Student: How does a nanobody grip a surface where oily and aromatic side chains sit among acids and arginines? That is the problem at this largely helical site on the flagellar protein FliT from Burkholderiaceae.

The target sequence is: MTWTDDQLADYETALETIGNVIAIASRDITEEREKSRPDVRRIDELLELQKRLSGERRSLRIDDDAAVQKAIAAYGQIVRSSELAR

The starting nanobody is: EVQLVESGGGLVQAGGSLRLFCAASGFTFSNYMMAWLRQAPGKRREWVALIAKGGNINYAKSVKDRFTISRDNAKNTVSLQMNSLKPEDTAIYFCAKVDIVGGKKSESWGQGTQVTVSS

Computed backbone of the complex, before any changes:
């Protein structure tokens, strides 16, 4: 048995969604560091988020349906909210 | 125009090896997930291996540890190293460019290369 069309589509979506959240975090870190009084705790939280997400993306497998769906659900709203706010 | 040209197929005895190649042109190769699929007579086409644009690799259970997919973004090529071949690996093998268009999977394939494994 091999992967379905839906599994492939969801896998690609999950990888792209995780990558987009990491990119949003990078932008937020850069903006925070350019402030006259940067919030170091917020920067550390964003860096830790990137570390966690990078590990999740690296380990994600197409046949782990639970992990793929969790990534789409958990992070998709963050990406959509960031695109609309901008 | 998208072009995918598979090569490297042939007749091989069980336990043997083959290396398939796919030459790609007509699109920005590094932006797409690439895959190998196969279709045996009387069976549905099935995914064999895929390699994401970021390098994540997945294999069908039936070929894991025997096949190795790789890509060379500088040369616009995808390869499939097939070791420990079995008669059930006999199929036409296709290289595919994979894309998601409007939430739907869209695939482009080459004409395929025949792999025949004799017992």
């Amino acid at each position: 048995m091999t992967w379905t069309d839906d599994q492939l589509a969801d896998y690609e979506t999950a990888l792209e969604t995780i990558g987009n959240v990491i990119a949003i975090a990078s932008r937020d870190i850069t903006e925070e560091r350019e402030k006259s009084r940067p919030d170091v705790r917020r920067i550390d939280e964003l860096l830790e988020l990137q570390k966690r997400l990078s590990g999740e993306r690296r380990s994600l497998r197409i046949d782990d349906d639970a992990a793929v769906q969790k990534a789409i659900a958990a992070y998709g709203q963050i990406v959509r909210s960031s695109e609309l706010a901008r | 125009e998208v072009q995918l040209v598979e090569s490297g197929g042939g007749l091989v005895q069980a336990g043997g090896s083959l290396r398939l190649f796919c030459a790609a042109s007509g699109f920005t190769f590094s932006n797409y997930m690439m895959a190998w699929l196969r279709q045996a007579p009387g069976k549905r086409r099935e995914w064999v291996a895929l390699i994401a644009k970021g390098g994540n690799i997945n294999y069908a259970k039936s070929v894991k540890d025997r096949f190795t997919i790789s890509r060379d973004n500088a040369k616009n090529t995808v390869s499939l190293q097939m070791n420990s071949l079995k008669p059930e690996d006999t199929a036409i093998y296709f290289c595919a460019k994979v894309d998601i268009v409007g939430g739907k999977k869209s695939e482009s394939w080459g004409q395929g290369t025949q792999v025949t494994v004799s017992s």

Tutor: It has to cover the nonpolar groups while leaving the polar ones with water or a suitable partner. All the structures and binding effects here come from computation, not experiment. Numbering runs sequentially along each chain, without an antibody scheme.

Student: What does N58D do in the binder's CDR2?

Tutor: It is predicted to weaken binding. N58 rests against target W3 and I62 and hydrogen bonds to Y11 and the I62 backbone. Aspartate adds a charge and lacks the amide's hydrogen bond donor, a plausible cause, though the mutant cannot be placed reliably. The starting design remains the current lead.

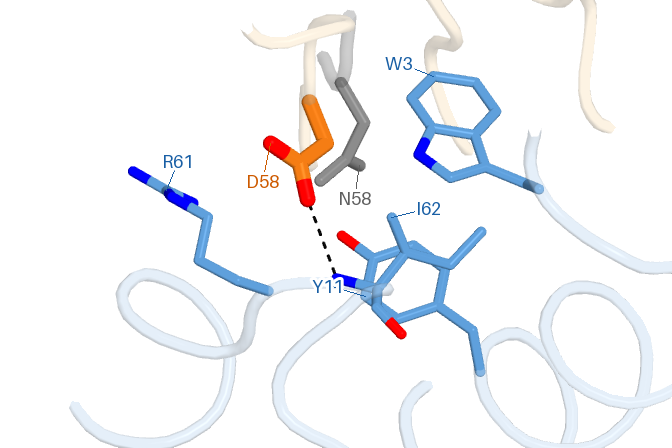
N58D is shown near target W3, Y11 and I62, with the old side chain gray, the new one orange and target residues blue. Dashes in these pictures mark polar contacts in a single prediction; the text counts only contacts that most of the models share.

Student: What about L50F and N56S in CDR2, with E107Q in CDR3?

Tutor: This mutant scores below the current lead. In the lead, L50 nestles against target W3, L8 and Y11, N56 hydrogen bonds to Y11 and the R57 backbone, and E107 grazes L8. Phenylalanine might crowd that patch, but the new arrangement is uncertain and no swap can be singled out.

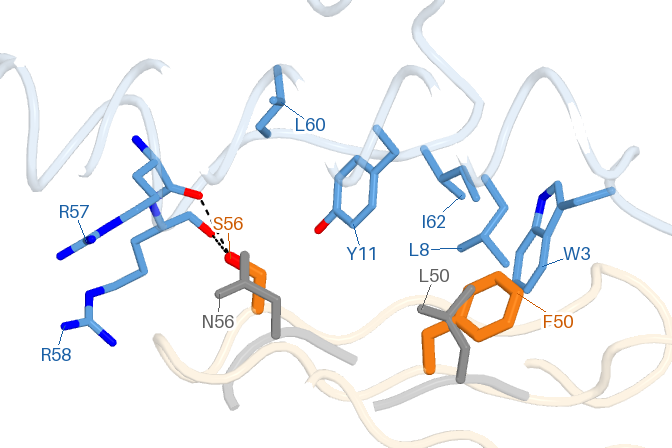
N56S and L50F appear with target W3, L8, Y11 and R57.

Student: And N56V alone?

Tutor: It is computed to be unfavorable. Valine's side chain cannot make asparagine's hydrogen bonds to target Y11 and the R57 backbone. That may be the cost, but there is no dependable structure to confirm it.

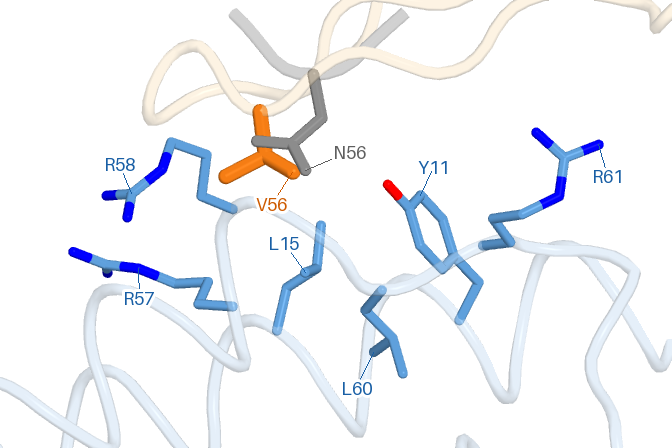
N56V is drawn beside target Y11, L15 and R57.

Student: How does L50N fare?

Tutor: It is predicted to be harmful. The mutant's placement is unresolved, but a polar amide probably makes a poor substitute for leucine against target W3, L8 and Y11.

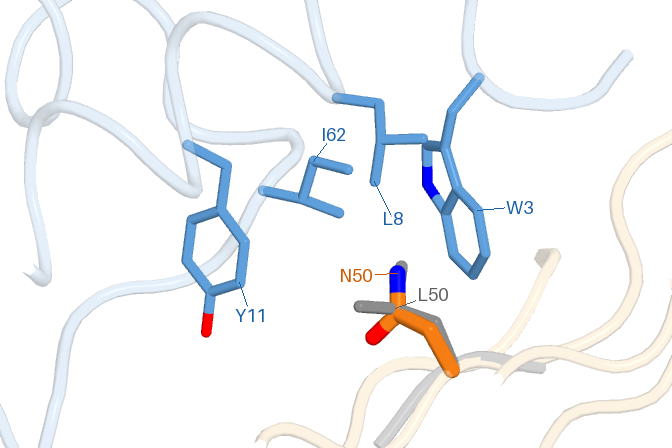
L50N is laid onto the earlier pose near target W3, L8 and Y11.

Student: What happens with G103R in CDR3?

Tutor: It is predicted to strengthen binding, and this mutant becomes the current lead. Glycine has no lasting contact, whereas arginine lies against target A9 and forms salt bridges with D6 and D10. Reaching these acids likely explains the gain. Elsewhere, binder I100 picks up target L8, while this model loses the contacts of binder M33, L50 and K53 with target Y11, L8 and E16, respectively.

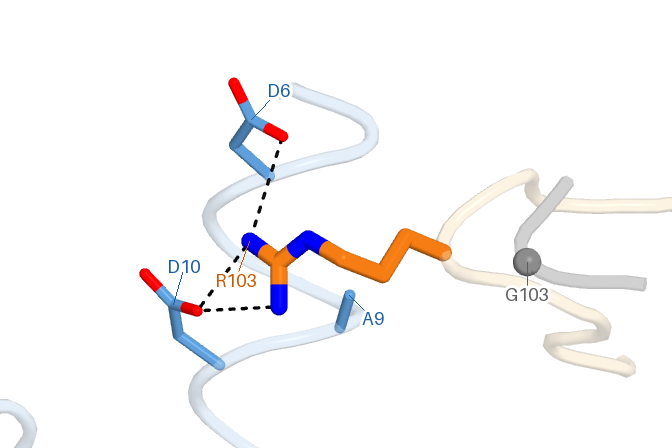
G103R is shown by target D6, A9 and D10, with the old binder laid onto the new pose.

Student: Suppose N56G, Y59K and R103L come together?

Tutor: That mutant is predicted to bind more weakly, and its position on the target is unclear. In the current lead, N56 touches target L15 and bonds to the R57 backbone, while Y59 only brushes W3. Leucine cannot keep R103's salt bridges and glycine has no side chain to offer, so several losses may contribute.

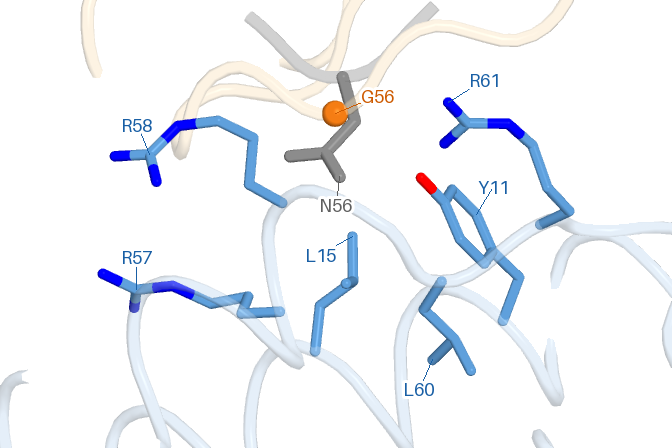
N56G appears with target Y11, L15 and R57.

Student: What of N56Q with the CDR3 swap K105L?

Tutor: The pair is predicted to be helpful, and both swaps enter the current lead. Q56 keeps target L15 and trades the backbone hydrogen bond for packing against R57. L105 still meets target D5 and L8, without lysine's salt bridge to D5. Glutamine's longer reach may suit this spot, though this comparison cannot divide the credit.

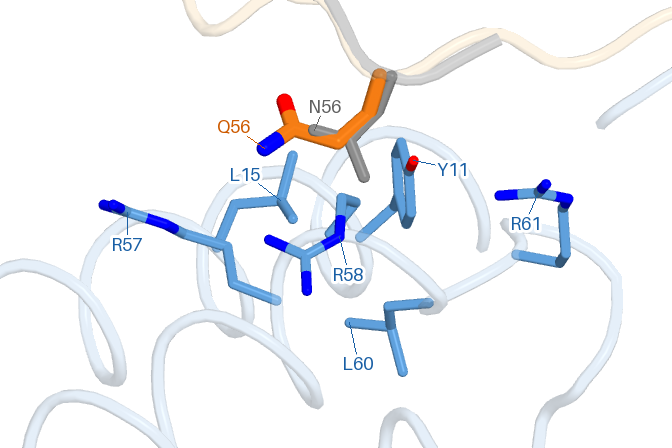
N56Q is drawn among target L15, R57 and R58.

Student: And I100F with R103K, both in CDR3?

Tutor: Together they are predicted to be harmless but no improvement, so the current lead stays. F100 keeps target L8 and A9 and exchanges E12 for D5. K103 retains the bridge to D10 but loses D6 and A9. Nearby, binder L105 loses its packing and W47 shifts its hydrogen bonding from target W3 to T2, while binder M33 and E46 gain contacts. These changes may offset one another.

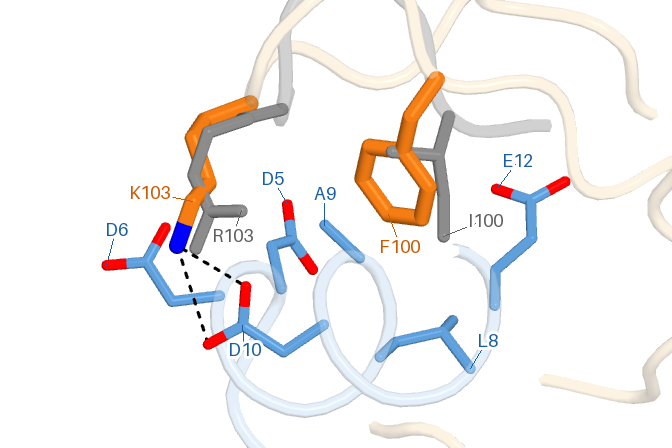
I100F and R103K are shown with target D5, D6, L8, A9, D10 and E12.

Student: How about Q56Y, I100N and K104Q?

Tutor: This mutant scores far below the current lead. Y56 keeps target L15 and R57, adding R58 and a hydrogen bond to R57. N100 bonds to the target's A9 backbone but loses L8, and Q104 gives up a faint touch on D5. Binder R103 also loses D6 and A9, W47 loses its bond to W3, and E107 sits near the like-charged target D5. The damage around CDR3 may outweigh the new bonds, but no swap is isolated.

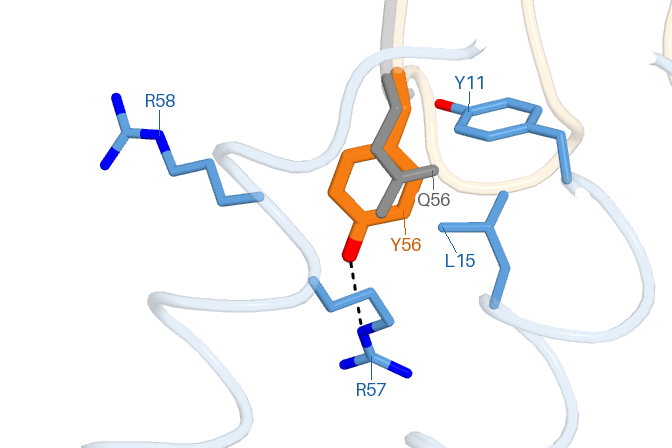
Q56Y appears beside target Y11, L15, R57 and R58.

Student: What do K53Y, N58D and R103H give?

Tutor: They are predicted to weaken binding greatly, with no trustworthy pose. In the current lead, K53 in CDR2 pairs with target E16, R103 pairs with D6 and D10, and N58 bonds to Y11 and the I62 backbone. Removing positive charges while adding a negative one probably suits this acidic surface poorly.

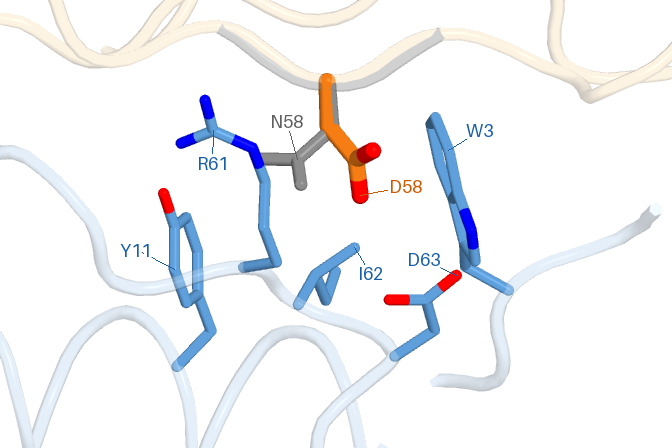
N58D is overlaid on the earlier pose near target W3, Y11 and I62.

Student: What does L50N do in the current lead?

Tutor: Here it is computed to be strongly unfavorable. The new contacts are unknown, but the result again suggests that target W3, L8 and Y11 need a nonpolar partner.

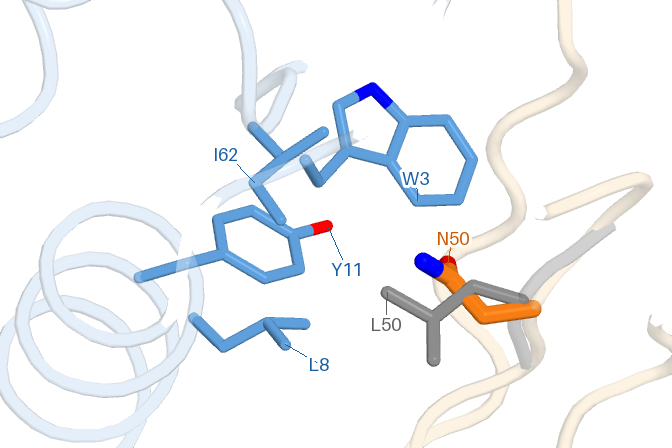
L50N is set onto the earlier pose beside target W3, L8 and Y11.

Student: And I57T in CDR2, with L105A and E107L?

Tutor: This mutant is predicted to bind more tightly and becomes the current lead. Position 57 skims target R61 either way, A105 loosens the contact with D5 and L8, and position 107 has no steady partner before or after. Binder framework residue A60 gains target M1. The contacts explain little, although removing E107's negative charge might help near an acidic target.

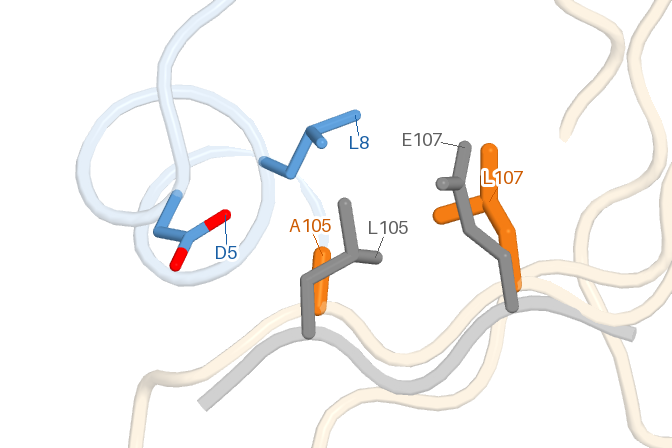
L105A and E107L are drawn with target D5 and L8.

Student: What if Q56N restores the original asparagine?

Tutor: The reversal is predicted to be harmful. N56 hydrogen bonds to target Y11 but gives up glutamine's packing against L15, R57 and R58. This isolates position 56 and suggests that the packing is worth more than that bond.

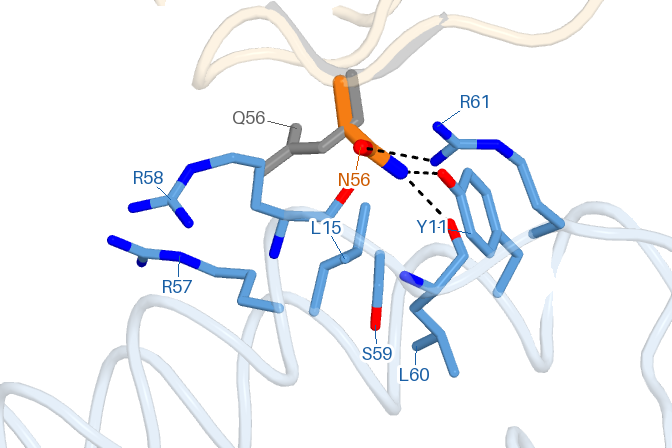
Q56N is shown among target Y11, L15, R57 and R58.

Student: How does K104R compare?

Tutor: It scores about level with the current lead and is not kept. Either side chain only grazes target D5, which may be why the choice matters little. Binder Q56 loses target R58 with no evident penalty.

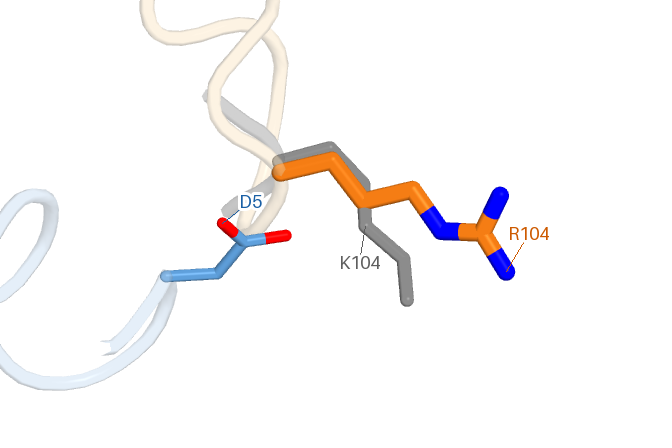
K104R appears near target D5.

Student: What about R103F?

Tutor: It is predicted to bind much more weakly. Phenylalanine still covers target A9 but cannot form salt bridges with D6 and D10, likely leaving a greasy ring beside unpaired acids. Binder Q56 also loses target R58, and A60 loses M1.

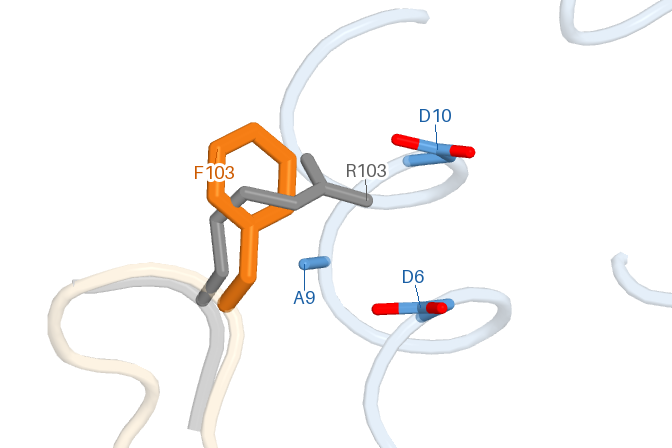
R103F is drawn with target D6, A9 and D10.

Student: And R103G?

Tutor: That swap scores below the current lead. Glycine makes only glancing contact with target D5, D6 and A9, and the salt bridges disappear. Target M1 also loses its backbone bond to binder W47 and its contact with A60. Since both a ring and a bare backbone fall short, arginine's charge probably matters.

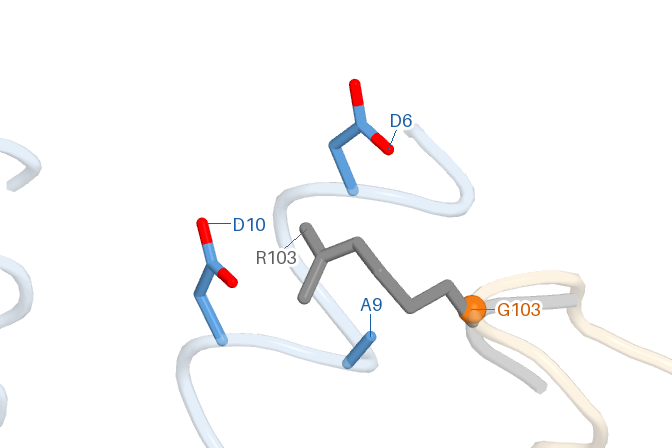
R103G is shown beside target D6, A9 and D10.

Student: What comes of N58Y, Y59L and R103V?

Tutor: The combination is predicted to be very harmful, and no reliable complex emerges. Tyrosine may be too large for N58's place among target W3, Y11 and I62, and valine cannot replace R103's salt bridges. Y59 has only a marginal contact with target W3 to lose, but the separate effects are unknown.

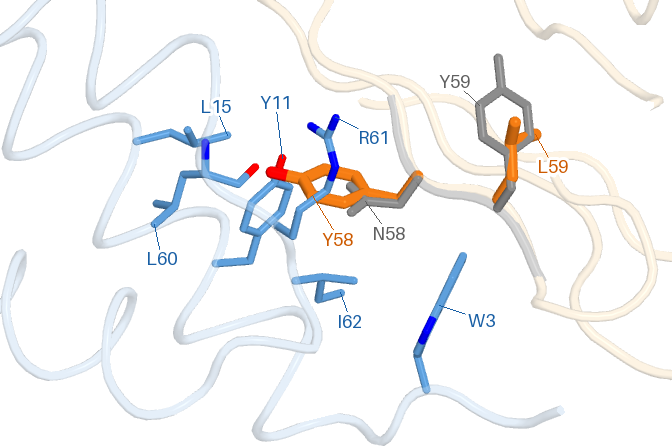
N58Y and Y59L are laid onto the earlier pose near target W3, Y11 and I62.

Student: Which design comes out best overall?

Tutor: The one carrying N56Q, I57T, G103R, K105A and E107L relative to the start. It scores far above the starting nanobody, with moderate confidence in its predicted interface.

Its sequence is: EVQLVESGGGLVQAGGSLRLFCAASGFTFSNYMMAWLRQAPGKRREWVALIAKGGQTNYAKSVKDRFTISRDNAKNTVSLQMNSLKPEDTAIYFCAKVDIVGRKASLSWGQGTQVTVSS

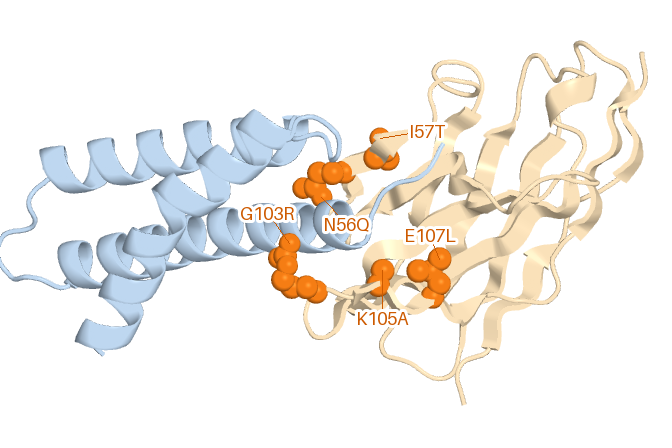
The whole final complex shows the target in pale blue and the binder in pale orange, with side chains that differ from the start as orange spheres.

Student: So what does this target want from a binder?

Tutor: The predictions favor a nonpolar core supported by well-placed amides and positive charges. Binder framework residue W47 covers target M1, T2, W3 and L8 and hydrogen bonds to the backbone there. L50 meets target W3, L8 and Y11, while I100 lies along L8, A9 and E12.

Among the binder's amides, they favor asparagine at 58, bonding to target Y11 and the I62 backbone, and glutamine at 56, reaching L15, R57 and R58. For charge, they favor arginine at 103, facing target D6 and D10, with lysine tolerated there alongside I100F. Binder K53 pairs with target E16, although K53, W47 and I100 are never changed alone, so their importance is inferred mainly from contacts.

They disfavor asparagine at binder position 50, aspartate at 58, shorter side chains at 56, and uncharged ones at 103, especially phenylalanine.